Substitutions in a nanobody modelled against a PqqD family chaperone

The target was a PqqD family peptide modification chaperone from an Actinomycetes bacterium, possibly a single domain of that protein. Its site was a largely helical surface, bordered by strand and loop residues, that mixed hydrophobic and charged side chains. All structures and binding effects described here were computed, and none was measured.

Target sequence: MNTWKADDIPAASRQAAVAGEYGRYALLNLGDLAAPPLILRDTAGQLWELIDGRRTVSELVGVVADLFGVEAEDVEGRVVEFLGELEALGLVSAA

Starting nanobody: QVQLAESGGGLVQPGGSLRLSCSASGGFEDIDFLGWYRQAPGKQRELVASIIDLDRPTTNYADSVKGRFTISRDNVEKRVYLEMNNLKPEDTAVYYCNAKNYRANYWGQGTQVTVSS

A model of the two together, with the target as the first chain:
């Protein structure tokens, strides 16, 4: 998949298995069991909680910007890259 | 608690280089945003370089310092660095180390950088 756009709505992949709570998650793509689990904690874990098939990329960027007290432009590239990495691992797809 | 301490500031001629260092008493293990800010007299504090750690650490730079400044982290020595090259008078400011997670926001005391002939 290509670059995530501001109006896209990411969601957990149907093949994503999740264990954990409160910003500490282990994620596993059930379609690729040879791959190690991805551990998300702190802000990344909270961001995972917000990848619910109802929020746009723009809204997720806003949450990260608010958490770090910076402008959306300062973190947009990183959030888009993060979503692309999760998508490449089969953990996230467009809703 | 994280306590931050900056060092490495000073007076340098235009075109010169400085390396700022920031140490943390508890290290940076629970920190997912590391930044260097600067504040010149009469100006608002601005973010000049950052390391953002979501699934992995990545760096970002303000346009005004891109290609001249480099932020890095050493988890063994528990330090964050700002290597500043080709310094210009407009880089004159107090530089602050900043470390954040979702619960807390820590600042150092600042170190003065002066770029003057």
């Amino acid at each position: 998949m290509n670059t995530w756009k501001a109006d896209d709505i990411p969601a957990a992949s149907r093949q994503a298995a999740v264990a954990g709570e409160y910003g500490r998650y282990a994620l596993l793509n059930l379609g690729d069991l040879a791959a190690p689990p991805l551990i998300l904690r702190d802000t990344a874990g909270q961001l995972w909680e917000l990848i619910d098939g109802r929020r746009t990329v723009s809204e997720l960027v806003g949450v990260v910007a608010d958490l770090f007290g910076v402008e959306a432009e300062d973190v947009e590239g990183r959030v888009v890259e993060f979503l692309g990495e999760l998508e490449a691992l089969g953990l996230v797809s467009a809703a | 608690q994280v306590q931050l301490a900056e060092s490495g500031g000073g007076l340098v001629q235009p075109g010169g280089s400085l390396r700022l260092s920031c140490s943390a008493s508890g290290g940076f293990e629970d920190i997912d945003f590391l930044g260097w800010y600067r504040q010149a007299p009469g100006k608002q504090r601005e973010l000049v370089a950052s390391i953002i750690d979501l699934d992995r650490p990545t760096t970002n730079y303000a346009d005004s310092v891109k290609g001249r400044f480099t932020i890095s982290r050493d988890n063994v020595e528990k330090r964050v660095y700002l290597e500043m090259n080709n310094l210009k008078p407009e880089d004159t400011a107090v530089y602050y180390c900043n470390a954040k997670n979702y619960r807390a926001n820590y600042w150092g005391q600042g170190t003065q950088v002066t770029v003057s002939s």

Numbering ran sequentially along each chain, with no antibody scheme applied. Every substitution was in the binder, and each mutant was compared with the parent sequence, meaning the best design up to that point.

With L54->W + T58->V + Y102->L, computed binding went up. In CDR2, L54 had touched target T43, A44, R78 and F82. Tryptophan kept these, reached target L47, V64, F68 and V79, and made a backbone hydrogen bond to R41. V58 gave up threonine's hydrogen bond to target R78 but lay against R78 and E81, while L102 in CDR3 added target T43 and L67 to tyrosine's contacts with D42 and Q46. The indole plausibly filled a hydrophobic pocket better, though the three substitutions shared the credit. This mutant became the parent sequence.

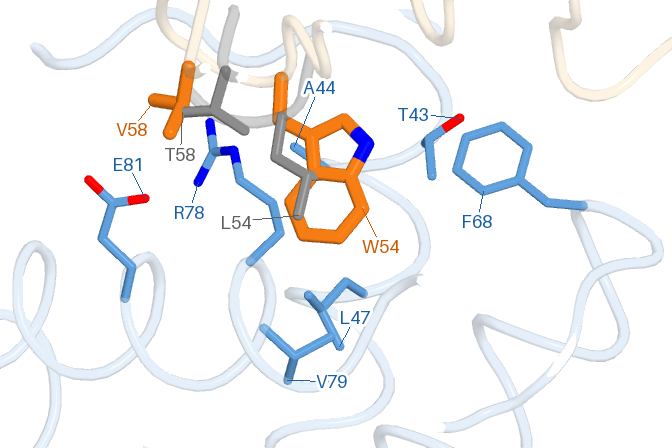
L54->W and T58->V near target T43, F68, R78 and E81, with old side chains gray, new ones orange and target residues blue. The close-ups each come from a single predicted structure, whose polar contacts are dashed; the description keeps to bonds found in a majority of the models.

D55->T + R56->G was predicted to stabilize the complex and was carried forward. D55 had formed a salt bridge with target R78 but sat close to the like-charged E85. Threonine hydrogen-bonded to E85 instead and nestled against target L38 and F82. G56 kept the backbone bond to R78 while losing arginine's salt bridges to target E81 and E85. Binder N60 gained a bond to the target D74 backbone, and D53 and W54 let go of target R41. Relief of charge repulsion may have outweighed the losses.

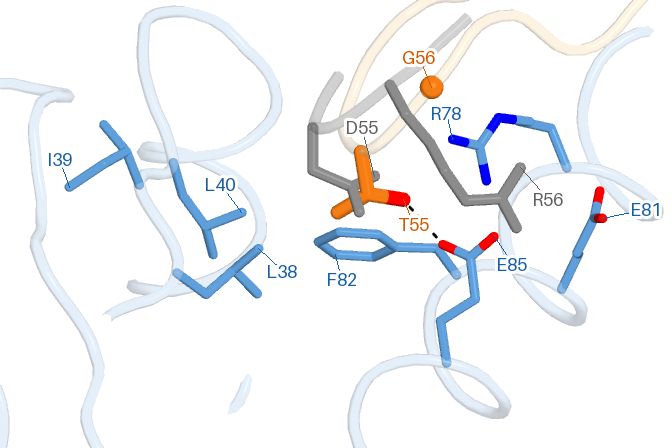
D55->T and R56->G beside target L38, R78, E81, F82 and E85.

The mutant D32->Q + F33->L + W54->N underperformed badly in silico. In CDR1, D32 had hydrogen-bonded to both the side chain and backbone of target T43, whereas glutamine merely grazed F68. L33 still touched target F68 and V70. N54 abandoned the hydrophobic pocket for the target backbone at E73, D74, G77 and R78, and the binder shifted, taking I52 away from target R78. Losing two anchors at once was a likely cause.

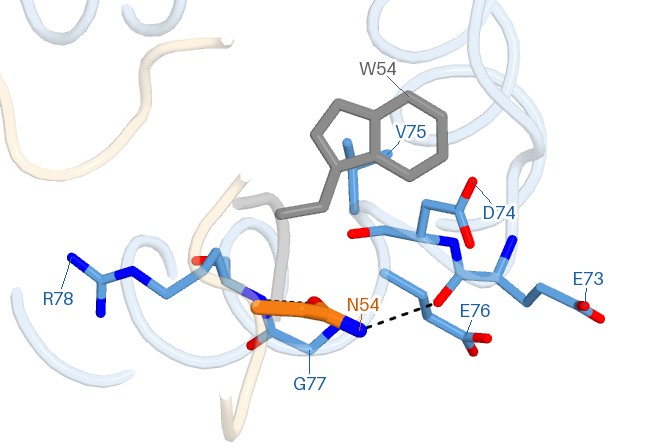
W54->N near target E73 to R78, with the old binder laid onto the new pose.

D32->I + F33->W sent computed binding sharply down, and no reliable binding mode emerged. Isoleucine could not supply aspartate's side-chain hydrogen bonds to target T43, and tryptophan may have been too bulky where F33 met target F68 and V70.

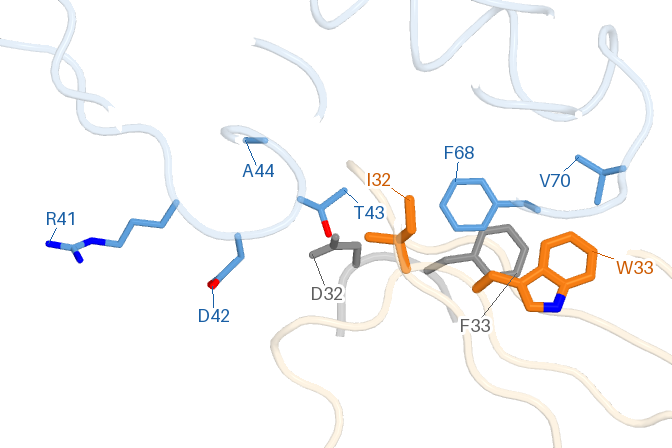
D32->I and F33->W near target D42, T43, F68 and V70.

For D30->Y + K100->E + L102->I, the prediction was a strongly destabilized complex with an uncertain placement. K100 had rested on target F68 and hydrogen-bonded to its backbone, and glutamate cannot donate such a bond from its side chain. D30 had only brushed target D42, and L102 had contacted D42, T43 and Q46. The three effects could not be separated.

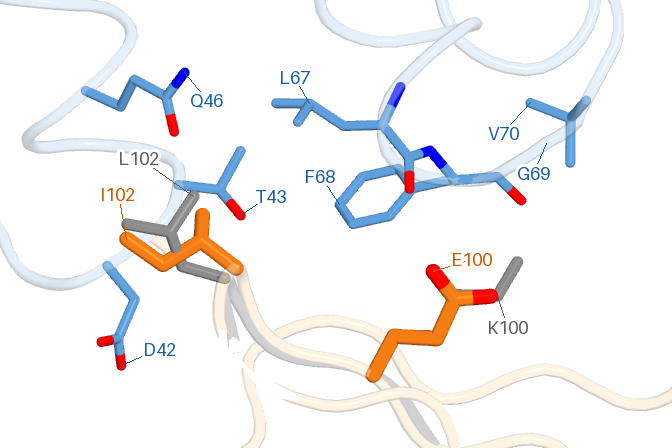
L102->I and K100->E near target D42, T43, Q46 and F68.

I52->Y + G56->N fell far below the parent sequence in silico and gave no dependable model of the complex. I52 had fitted against target F68 and R78, and both binder positions had bonded to R78 through their backbones. A tyrosine ring may have crowded this close approach.

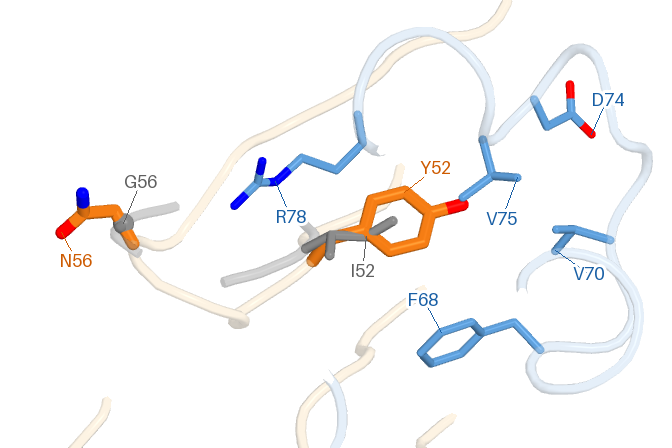
I52->Y and G56->N near target F68, V75 and R78.

Under D30->S + F33->D, computed binding dropped steeply. S30 remained at the margin of the site. D33 hydrogen-bonded to target T43 and touched F68, but lost phenylalanine's contact with V70, while neighbouring D32 lost its F68 contact and its bond to the T43 side chain. A carboxylate seemed a poor match for this hydrophobic patch, although it was not tested alone.

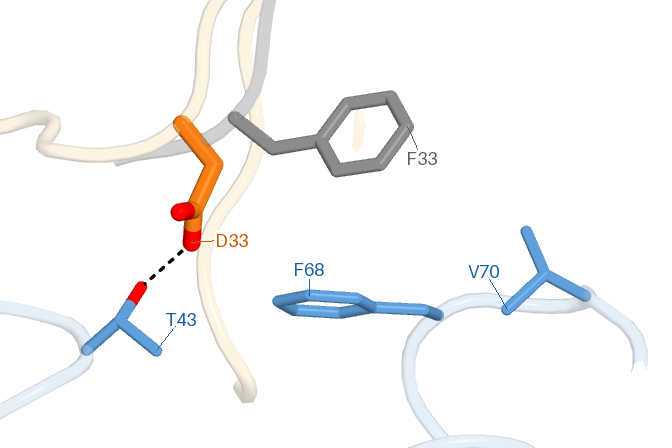
F33->D beside target T43, F68 and V70.

D30->Y + I52->Y + N101->T was predicted to destabilize the complex severely, leaving the binder's position unresolved. D30 and N101 had made only glancing contacts around target D42, so crowding of target F68 and R78 by Y52 was again a candidate. However, Y30 had also appeared in an earlier unfavorable mutant.

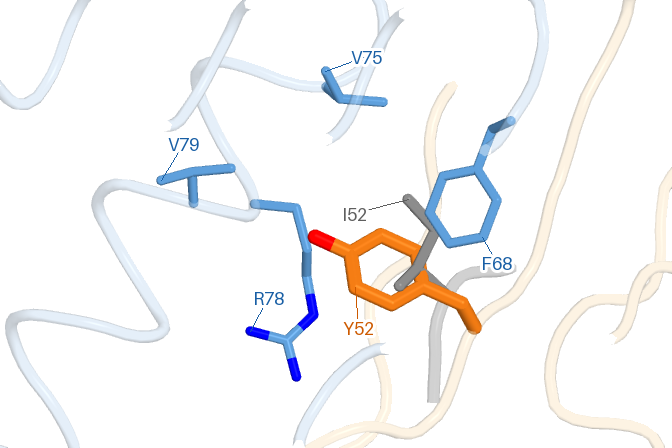
I52->Y near target F68, V75, R78 and V79, with the mutant laid onto the earlier design's pose.

On its own, D30->S underperformed by a wide margin in silico. Both residues scarcely reached target D42, so direct contacts did not explain the result. Binder D32 lost target F68 and F33 lost V70, hinting that D30 supported the shape of CDR1. This also meant that the earlier drop could not be pinned on F33->D.

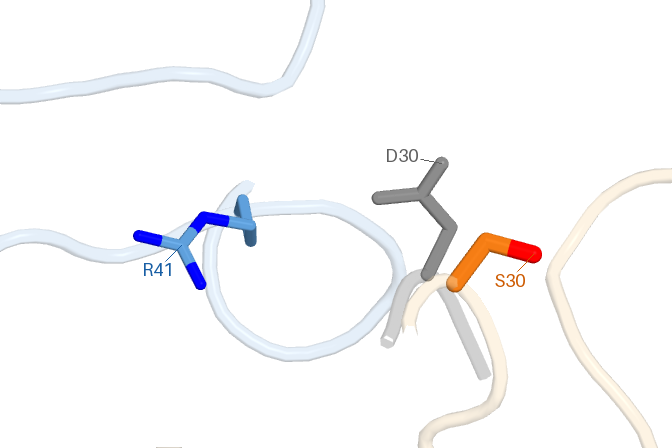
D30->S with target R41.

T55->D + G56->D + V58->H drove computed binding far down. The binder adopted a different pose in which none of the three residues held a lasting target contact. Gone were their hydrogen bonds to target E85 and R78 and their packing against L38, E81 and F82. Two aspartates were probably repelled by target E81 and E85.

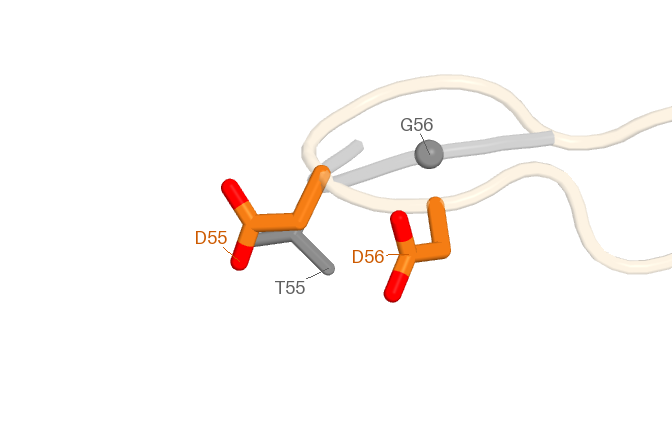
T55->D and G56->D, with the old binder laid onto the new pose and no target residue close enough to be drawn.

With W54->A + G56->W, the complex was predicted to be much less stable, and no trustworthy arrangement was found. Alanine would have left the pocket around target L47, V64, V79 and F82 largely empty. A tryptophan at 56, where glycine had bonded to target R78, apparently could not compensate and may have added strain.

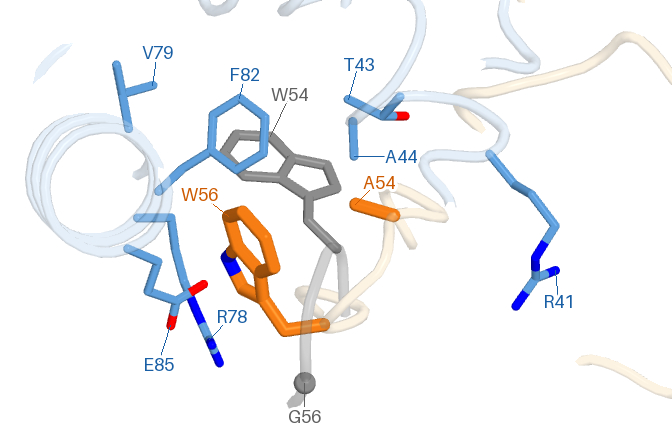
W54->A and G56->W near target T43, A44, R78, V79, F82 and E85.

D32->S alone made computed binding plunge, and the binder could not be placed with confidence. Aspartate had been close to the like-charged target D42, yet removing that charge brought no rescue. Its hydrogen bonds to target T43 and its contact with F68 presumably mattered more, and serine may have been too short to maintain them.

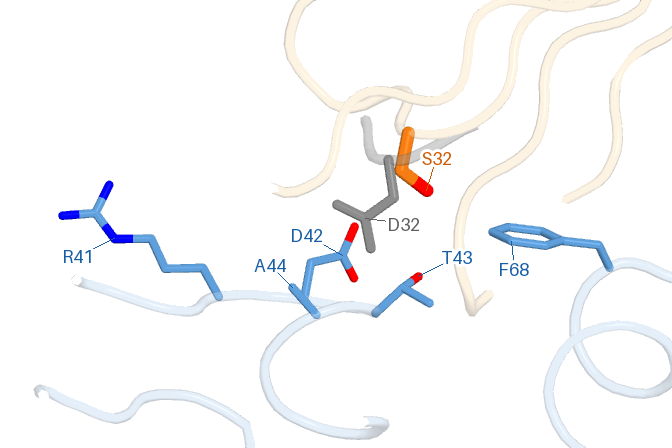
D32->S near target D42, T43, A44 and F68.

G56->R outperformed the parent sequence in silico and replaced it. Arginine retained the backbone bond to target R78 and recovered the salt bridges with E81 and E85, a natural fit for that acidic pair. Since this restored the original residue, the earlier gain was attributable to D55->T, with glycine having been a cost.

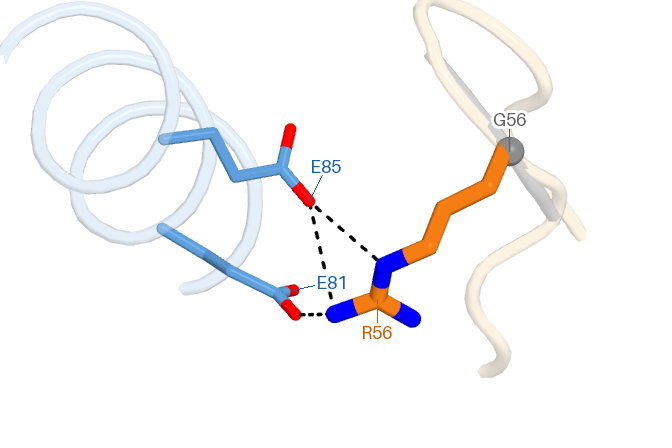
G56->R beside target E81 and E85.

After W54->M, computed binding went down. Methionine still reached target A44, L47, V64, R78 and F82, but lost F68, V79 and tryptophan's hydrogen bond to T43. Binder L102 picked up target L67, which did not make up the difference. A flexible hydrophobic chain appeared to fill the pocket only partly.

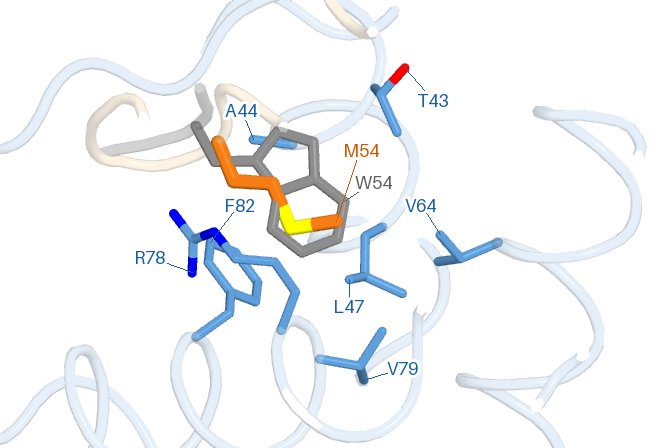
W54->M among target T43, A44, L47, V64, R78, V79 and F82.

L102->R was predicted to destabilize the complex. Leucine had leaned on target D42 and T43, whereas arginine kept only D42 and formed no salt bridge with it. A nearby opposite charge seemingly offered less than compact packing did.

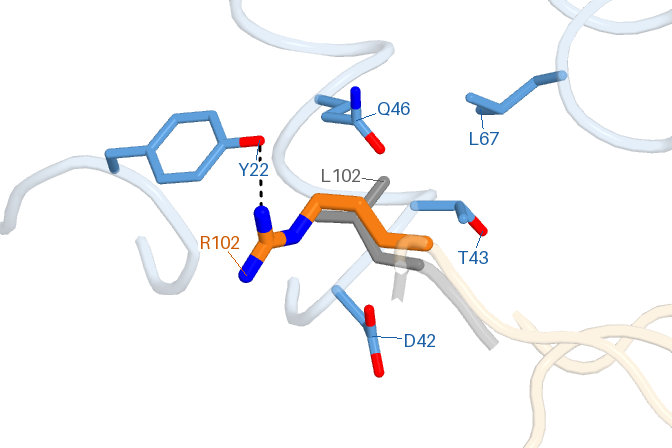
L102->R near target Y22, D42, T43, Q46 and L67.

The combination D32->E + I52->D + K100->M underperformed heavily in silico, without a credible docked structure. Glutamate preserved the charge at 32 but may have overreached target T43. Aspartate at 52 removed hydrophobic packing on target F68 and R78, and methionine lacked lysine's amine for bonding to the F68 backbone. Any of these could have contributed.

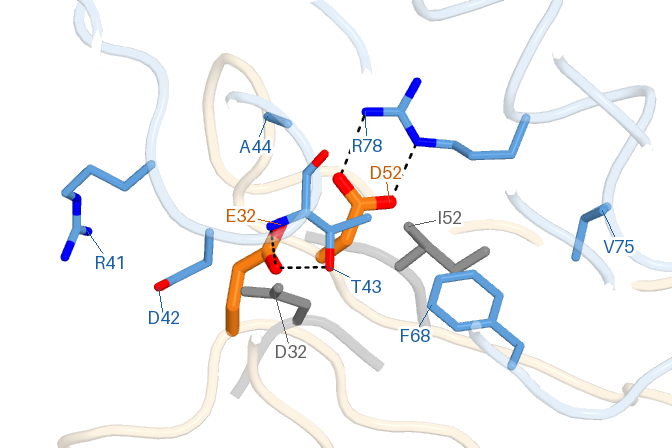
D32->E and I52->D near target D42, T43, F68 and R78.

D32->F + I52->L lowered computed binding greatly and left the complex poorly defined. Phenylalanine could not reproduce aspartate's side-chain hydrogen bonds to target T43. Leucine altered the branching against target F68 and R78, but whether that mild change was tolerated remained unknown.

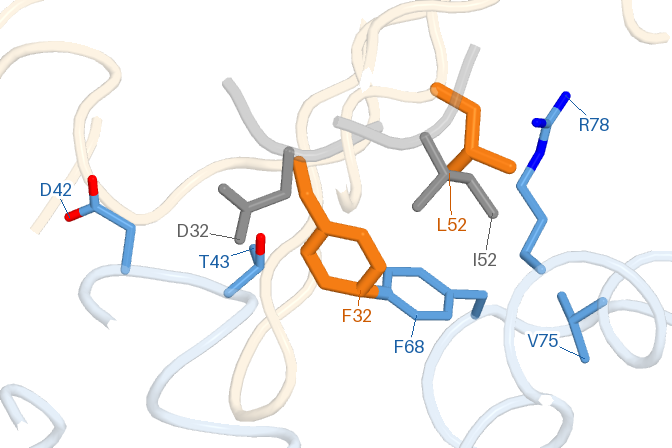
D32->F and I52->L near target D42, T43, F68 and R78.

The best design overall carried L54->W + D55->T + T58->V + Y102->L. Its computed binding was far above that of the starting nanobody, and its interface was predicted with confidence.

Final sequence: QVQLAESGGGLVQPGGSLRLSCSASGGFEDIDFLGWYRQAPGKQRELVASIIDWTRPVTNYADSVKGRFTISRDNVEKRVYLEMNNLKPEDTAVYYCNAKNLRANYWGQGTQVTVSS

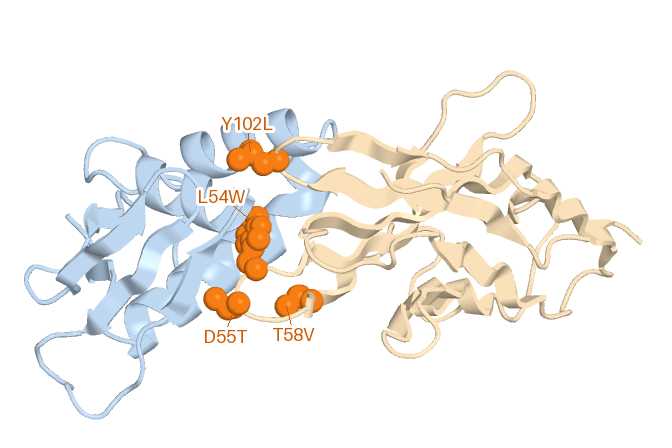
The whole final complex, with the target pale blue, the binder pale orange and side chains that differ from the start as orange spheres.

For this target, the predictions favored a large aromatic at binder position 54, with tryptophan filling the pocket lined by target A44, L47, V64, F68, V79 and F82. Beside it they favored a neutral hydrogen-bonding threonine at 55 and an arginine at 56, facing target E81 and E85. Aspartate was preferred at 32, bonded to target T43, and at 30 despite its slight contact, and leucine was preferred to arginine at 102. Binder F33, I52 and K100 surrounded target F68 and V58 lay against R78, all worth keeping although none was changed in isolation. The predictions argued against shrinking residue 54, placing acids at 55 and 56, and replacing either of the two CDR1 aspartates.